# Mutating a nanobody against a Clostridium transcriptional regulator

The target is a transcriptional regulator from Clostridium: MPEVLFNKNDYKMLESLIERECNAPAASLTIKQLMRITEMSLSKIRSVKDNFILMNFIAEGSKDGNSKTYYITQQGVEHFKLVFGFDDKKINEMIDNFKKAYGEEE

The starting nanobody, numbered sequentially along its chain, is: QVQLVESGGGLVQAGGSLRLSCAASGRISDNFFVGWFRQAQGKEREFVATIILISDRAYYTNSVKGRFTISRDDATNTVYLQMNSLKPEDTAIYYCAAGLIARLYKGPSESSYDYWGQGTQVTVSS

Computed backbone of the complex, before any changes:
């Protein structure tokens, strides 16, 4: 399996999706929106996006016109919480909402 | 490839202290989390502690919270497990393990760690 590598700056993409509650196909952002928020170059953000998709931390959402969009998955939110140790109301609510939406109770 | 070598194990009386070291070949980057597992005779290997290098966040199993501290020393590329107030039930082979941060999306289970040391024996006498 290829080794997927992230640096701290890459996590701005996940943080941005969390802060903007982009956690469903209809609540998602385009690459251009993510570039503006994270200040990543096109080359960098494409690499970061591909790696987060590979790890199932983000997924493709509903198209915005002809543009692909992306949102954070339950696995992505749990990963972010694990790595940074945030005890954030928004993060915990997202995790709870994912559990309700998929019908699995802890 | 990462190679891990544990040291610092030994025999100690209950209430005593030991510091385990995990030295890595090459540099351990912020892309890693490094932890300790232990296996007592006749039991399954269990998680003890881990440190996530990108954030310095540490996690501990409940039975060692307040007694054990995991830390890193960037200058020596070494992760330490300081074990205080040792009890006979802490007797085990202690393994250092490392994994890439991208593989960390559920709790610290053995399956998340790709690299393992050979283990070092810790024996706590009463």
């Amino acid at each position: 399996m290829p080794e997927v590598l992230f640096n701290k700056n890459d996590y701005k993409m996940l943080e941005s999706l969390i802060e903007r509650e982009c956690n469903a196909p209809a609540a998602s952002l385009t690459i251009k929106q993510l570039m503006r928020i994270t200040e990543m170059s096109l080359s960098k953000i494409r690499s970061v996006k591909d790696n987060f998709i590979l790890m199932n931390f983000i997924a493709e959402g509903s198209k915005d016109g002809n543009s692909k969009t992306y949102y954070i998955t339950q696995q992505g939110v749990e990963h972010f919480k694990l790595v940074f140790g945030f005890d954030d109301k928004k993060i915990n609510e997202m995790i709870d909402n994912f559990k309700k939406a998929y019908g699995e109770e802890e | 490839q990462v190679q891990l070598v544990e040291s610092g194990g030994g025999l100690v009386q209950a209430g005593g202290s030991l510091r385990l070291s995990c030295a890595a070949s090459g540099r351990i980057s912020d892309n890693f989390f490094v932890g300790w597992f232990r296996q007592a005779q006749g039991k399954e290997r269990e998680f003890v502690a881990t440190i996530i290098l990108i954030s310095d966040r540490a996690y501990y199993t409940n039975s060692v919270k307040g007694r054990f501290t995991i830390s890193r020393d960037d200058a020596t590329n070494t992760v330490y497990l300081q074990m205080n107030s040792l009890k006979p039930e802490d007797t085990a082979i202690y393994y250092c393990a490392a994994g890439l941060i991208a593989r960390l999306y559920k709790g610290p289970s053995e399956s998340s760690y790709d690299y393992w040391g050979q283990g070092t024996q810790v024996t706590v006498s009463s």

Every structure here, and every gain, loss or lack of effect, is estimated by computation rather than measured.

## CDR2 and the target's L82–G85 stretch

Mutant 1 carries the binder mutations F33A, R57N and R103Q. Beforehand, R57 in CDR2 rests against target G85, R103 grazes target M1 and M55, and F33 has no lasting contact.

The set is predicted to be neutral, so the starting design remains the incumbent, the best design so far and the parent of the next mutant. N57 hydrogen-bonds to the backbone of target L82, while binder I101 trades target V83 for Y11. These exchanges may roughly cancel.

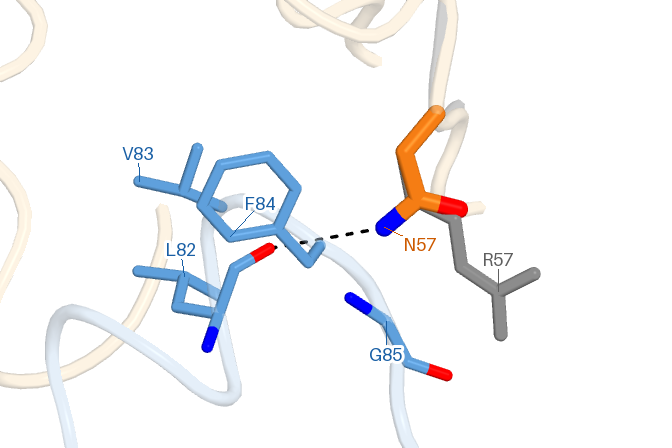
R57N beside target L82, V83, F84 and G85, with the old side chain gray, the new one orange and the target's residues blue. Throughout, dashed lines are the polar contacts of just the one model drawn; only those that persist from model to model count as bonds in the text.

Mutant 2 combines N31I, S55Y and Y59M. Each original residue hydrogen-bonds to the target's backbone: N31 to F6, S55 to V83 and Y59 to L82. They also touch target L5, F84 and L82, respectively.

The result is a large predicted loss. The binder cannot be placed reliably, so its new contacts are unknown. Isoleucine and methionine lack the original hydrogen-bonding groups, and tyrosine holds its hydroxyl much farther out than serine, so any of these bonds could be lost.

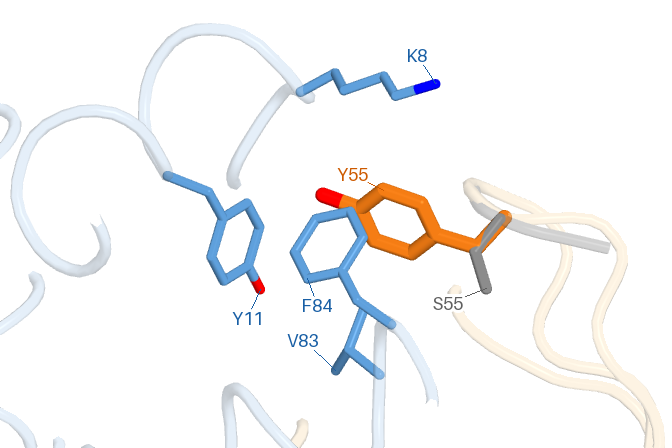
S55Y laid onto the earlier pose, near target K8, Y11, V83 and F84.

## CDR3 and the target's M55 and F57

Mutant 3 introduces R57K, Y105L and D114S. Binder R57 meets target G85, Y105 lies against target F57 and Q75, and D114 has no regular partner on the target.

This mutant is predicted to bind better and becomes the incumbent. K57 keeps the contact with target G85, L105 keeps target F57 but gives up Q75, and S114 stays unengaged. Leucine seems sufficient beside the target's aromatic ring, but these contacts do not explain the gain.

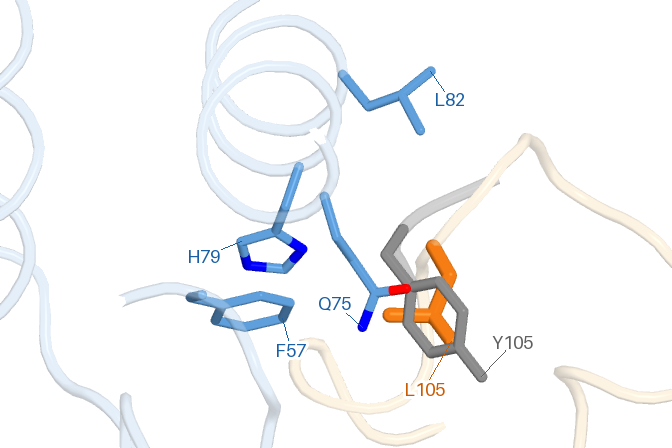
Y105L among target F57, Q75, H79 and L82.

In mutant 4 the mutations are I52V, S55W and A102W. Binder I52 touches target V83, S55 bonds to that residue's backbone and meets target F84, and A102 nestles among target V4, F6 and M55.

By the score it is far inferior, and no dependable complex emerges. Crowding is a plausible cause, since the largest side chain replaces very small ones that already reach the target.

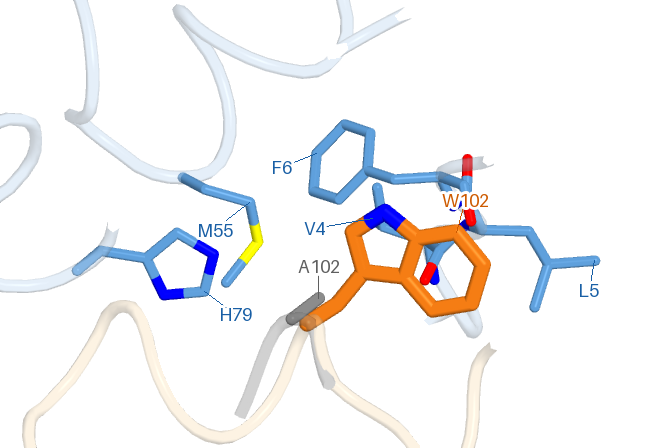
A102W laid onto the earlier pose, with target V4, F6 and M55.

## CDR2 and the target's N7, K8 and Y11

Mutant 5 brings together I54T, Y59F and I101L. In the incumbent, I54 covers target N7, K8 and Y11, Y59 leans on and bonds to target L82, and I101 contacts target F6, Y11 and V83.

The combination is predicted to be strongly deleterious, and the binding position becomes uncertain. Modest changes may add up here: threonine offers less nonpolar surface, phenylalanine lacks the bonding hydroxyl, and leucine branches differently from isoleucine.

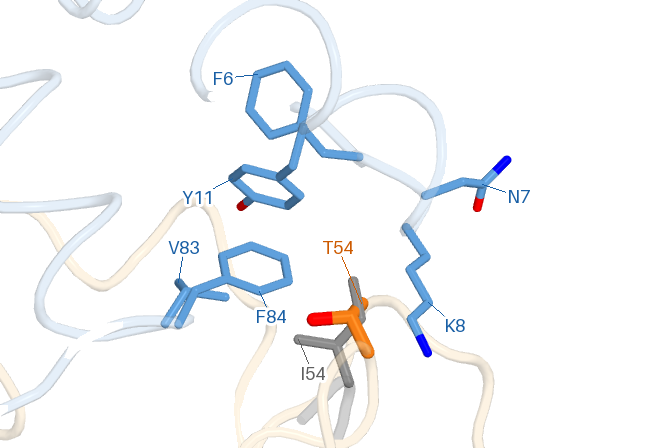
I54T near target N7, K8, Y11 and F84.

Mutant 6 has I54R, Y59R and L105I. These replace the binder residues facing the target's N7, K8 and Y11 patch, its L82 and its F57, respectively.

A large predicted loss follows, with no trustworthy placement. Arginine probably suits these largely nonpolar contacts poorly, and at position 54 it would bring a positive charge close to target K8.

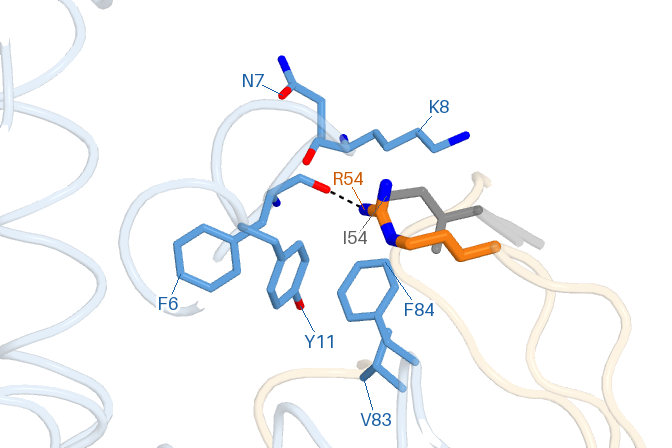
I54R near target N7, K8, Y11 and F84.

## CDR1, CDR3 and the target's N-terminal loop

Mutant 7 carries N31L, K57S and Y115R. Binder N31 touches target L5 and bonds to the backbone of target F6, K57 meets target G85, and Y115 hydrogen-bonds to target E3.

It is predicted to bind far worse, and its arrangement on the target is unresolved. Like isoleucine earlier, leucine at 31 cannot form a side-chain hydrogen bond. That is a reasonable suspect, although the other mutations may contribute.

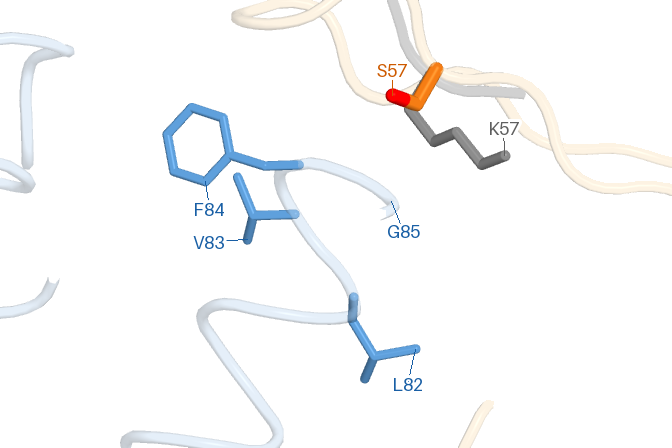
K57S laid onto the earlier pose, beside target L82 through G85.

Mutant 8 alters CDR3 with L100R, I101S and L104Y. L100 lies along target E3 and L5, and I101 against target F6, Y11 and V83. L104 touches target L82 and bonds through its own backbone to target H79.

These mutations are predicted to be highly damaging. R100 forms a salt bridge with target E3, but the binder shifts and Y115 loses its bond there. S101 only skims target E3, V4 and L5, and Y104 disengages. The new charge pair apparently cannot repay the lost hydrophobic contact.

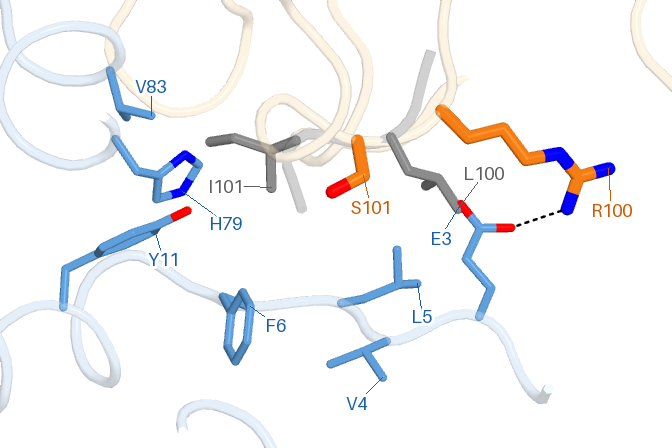
I101S and L100R with target E3, L5, F6, Y11 and V83.

Mutant 9 consists of Y59W, L100F and R103K. Y59 rests on target L82 and bonds to its backbone, L100 contacts target E3 and L5, and R103 just reaches target M1.

The mutant is far inferior by the score. W59 and F100 keep the same neighbours, but the bond to target L82 disappears and K103 has no stable contact. The binder also loses the bonds from N31 to target F6 and Y115 to target E3, along with K57's contact. The larger rings may prevent it from seating closely.

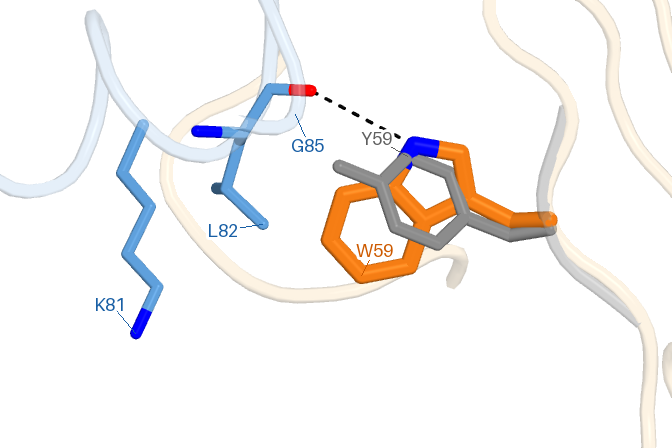
Y59W beside target K81, L82 and G85.

Mutant 10 contains I52D, I101T and L104Y. Both isoleucines touch target V83, with I101 also reaching target F6 and Y11, while L104 engages target H79 and L82.

The predicted loss is large, and no reliable binding mode is found. Placing a charge and a hydroxyl against nonpolar surface is probably costly, because both give up water without an obvious replacement partner.

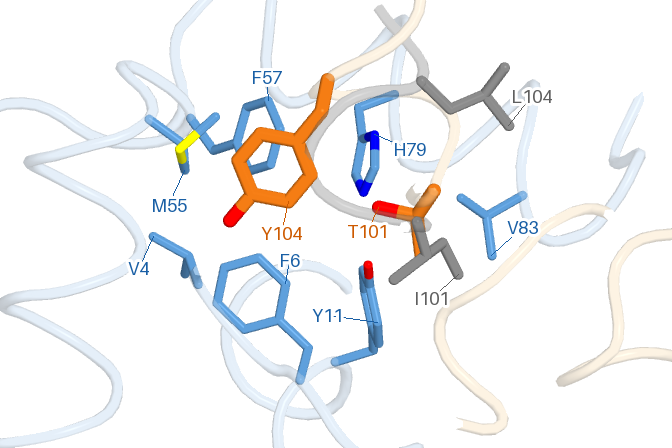
I101T and L104Y laid onto the earlier pose, with target F6, Y11, H79 and V83.

Mutant 11 introduces N31S, F32Y and L100P. N31 contacts target L5 and the backbone of target F6, L100 sits against target E3 and L5, and F32 makes no consistent contact.

The set is predicted to be advantageous, and all three mutations pass into the incumbent. S31 preserves asparagine's interactions, while Y32 now touches target L5 and hydrogen-bonds to target E3. P100 only brushes target E3, V4 and L5. Elsewhere, Y115 settles against target E3 and I101 leaves target V83. The added hydroxyl at 32 is an appealing explanation, but its effect is not isolated.

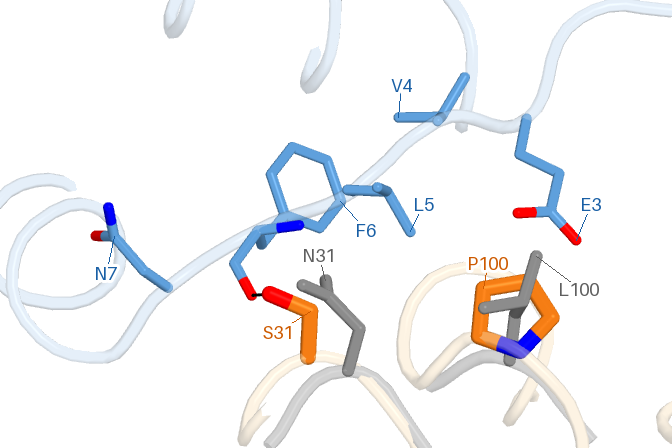
N31S and L100P along target E3 through N7.

Mutant 12 combines S31A, Y59I and S114M. S31 and Y59 bond to the target's backbone at F6 and L82, and S114 lightly touches target E3.

It is predicted to bind worse. A31 still meets target L5 and I59 grazes target L82, but both hydrogen bonds are gone. New contacts from M114 to target E3 and from I54 to target F84 seem too little to compensate.

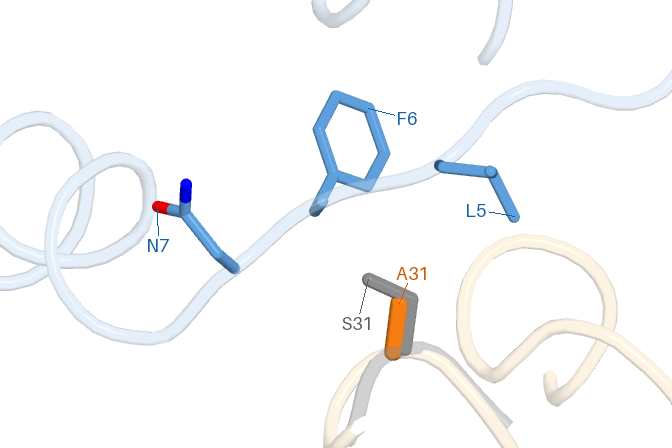
S31A beside target L5, F6 and N7.

## Binder position 54 and the target's Y11

Mutant 13 has I54L, K106G and G107Y. I54 lies over target N7, K8 and Y11, while K106 and G107 have only marginal contact with target L82.

The mutations are predicted to be tolerated, with no clear gain, and the incumbent stands. L54 keeps the old contacts and adds target F84. G106 remains marginal and Y107 makes no lasting contact. Either the added contact is worth little or the CDR3 mutations offset it.

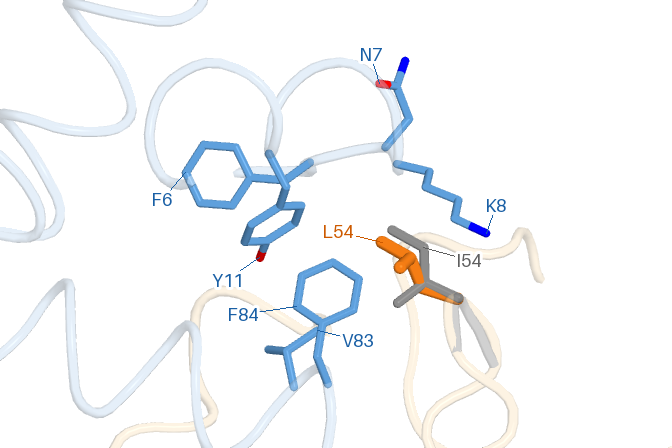
I54L among target N7, K8, Y11 and F84.

Mutant 14 joins I54L with F33A and A58T. Of the original residues, only I54 steadily touches the target, at N7, K8 and Y11.

This is a predicted gain, and the mutant becomes the incumbent. L54 again reaches target F84, while A33 and T58 stay out of steady contact. P100 closes on target L5, and L104 loses its contact with target L82. Both I54L and F33A have appeared in neutral mutants, so neither earns the credit alone. An indirect effect on loop shape is possible.

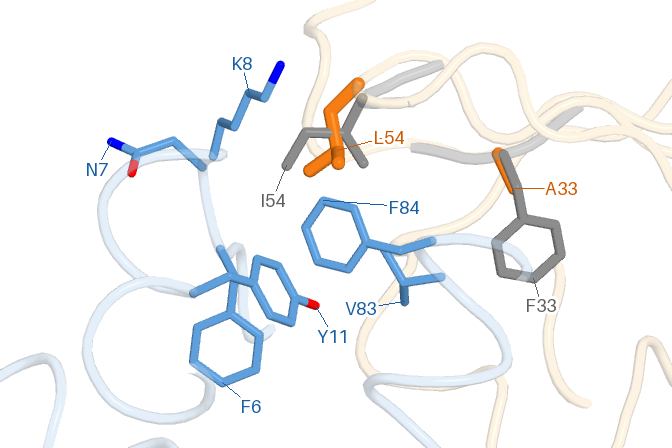
I54L and F33A, with target N7, K8, Y11 and F84.

## Around the target's V4, M55 and V83

Mutant 15 carries Y59L, A102P and Y115L. Y59 bonds to the backbone of target L82, A102 fits among target V4, F6 and M55, and Y115 bonds to target E3.

Together they are predicted to be severely deleterious. L59 touches target L82 without a bond, P102 loses target V4, and L115 disengages. Y32 also loses its bond to target E3, and I101 leaves target Y11. The backbone bond to target H79 passes from L104 to L105, L104 regains target L82, and R103 forms a salt bridge with target E3. Proline may reshape CDR3, compounding the removal of the tyrosine hydroxyls.

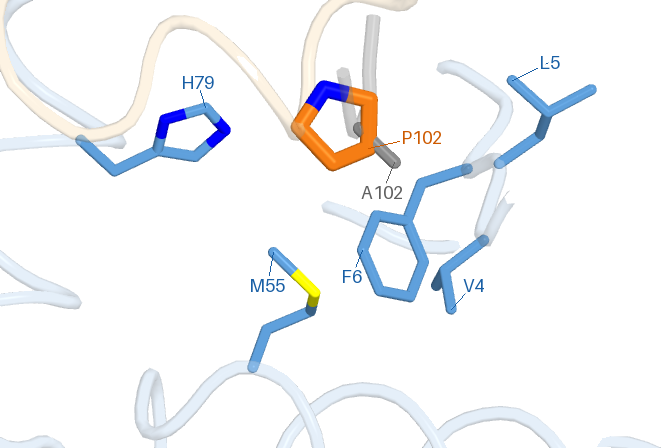
A102P with target V4, F6, M55 and H79.

In mutant 16 the mutations are I52L, L105A and K106T. I52 contacts target V83, L105 contacts target F57, and K106 skims target L82.

It is inferior by the score. L52 still meets target V83, but A105 loses target F57 and only grazes L82, while T106 brushes target E78. Contacts from S55, I101 and A102 to target F84, Y11 and M55, respectively, also lapse. Alanine is probably too short at 105, and altered branching at 52 may disturb its neighbours.

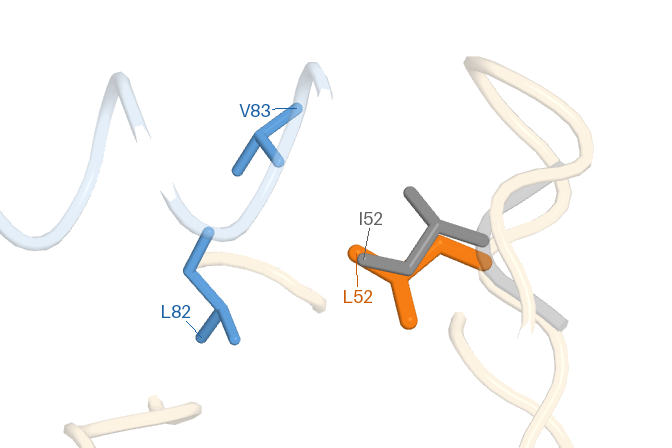
I52L beside target L82 and V83.

## The target's E3 and L5

Mutant 17 introduces S31V, Y32F and P100G. All three original residues touch target L5, and Y32 and P100 also touch target E3. S31 hydrogen-bonds to the backbone of target F6, and Y32 to target E3.

It is predicted to bind far worse, with no credible placement to inspect. Both bonding hydroxyls are removed and glycine may loosen CDR3, but these effects cannot be separated.

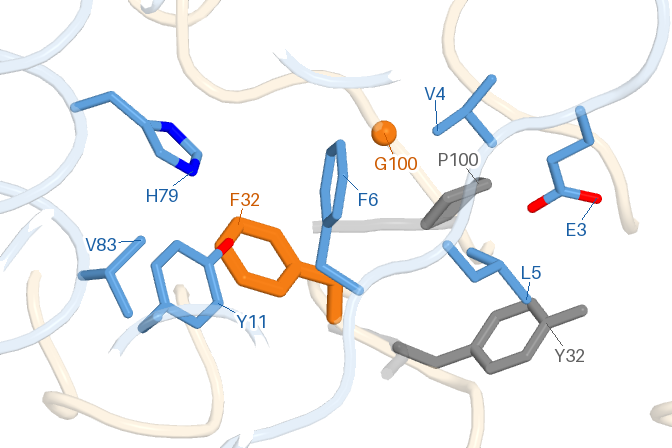
Y32F and P100G with target E3, V4, L5 and F6.

## The interface as a whole

The best design is mutant 14, which is far superior to the start by the score. It carries N31S, F32Y, F33A, I54L, R57K, A58T, L100P, Y105L and D114S.

Its sequence is: QVQLVESGGGLVQAGGSLRLSCAASGRISDSYAVGWFRQAQGKEREFVATIILLSDKTYYTNSVKGRFTISRDDATNTVYLQMNSLKPEDTAIYYCAAGPIARLLKGPSESSYSYWGQGTQVTVSS

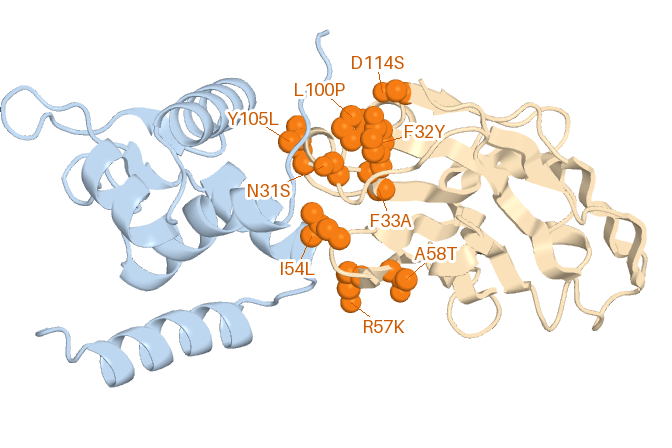
The final complex, with the target pale blue, the binder pale orange and side chains that differ from the start as orange spheres.

Because mutations come in groups, preferences at single positions are inferences. The predictions favor a binder with well-placed hydrogen bonds: a small polar residue at 31, serine at 55 and tyrosine at 59 for the target's backbone at F6, V83 and L82, and tyrosines at 32 and 115 for target E3. Every mutant that replaces Y59 is predicted to bind worse.

Around these bonds, the predictions favor compact nonpolar side chains: I52 on target V83, leucine or isoleucine at 54 by target K8 and Y11, P100 along target E3 and L5, I101 on target Y11, A102 among target V4, F6 and M55, and L105 on target F57. Binder L104 supplies a backbone bond to target H79, and position 57 appears to allow some variety.

They disfavor nonpolar residues at binder position 31, bulky ones at 55 or 102, and polar or charged ones at 52, 54 or 101. They also disfavor trading this close fit for a charge pair, as both mutants that gain a salt bridge to target E3 show large predicted losses.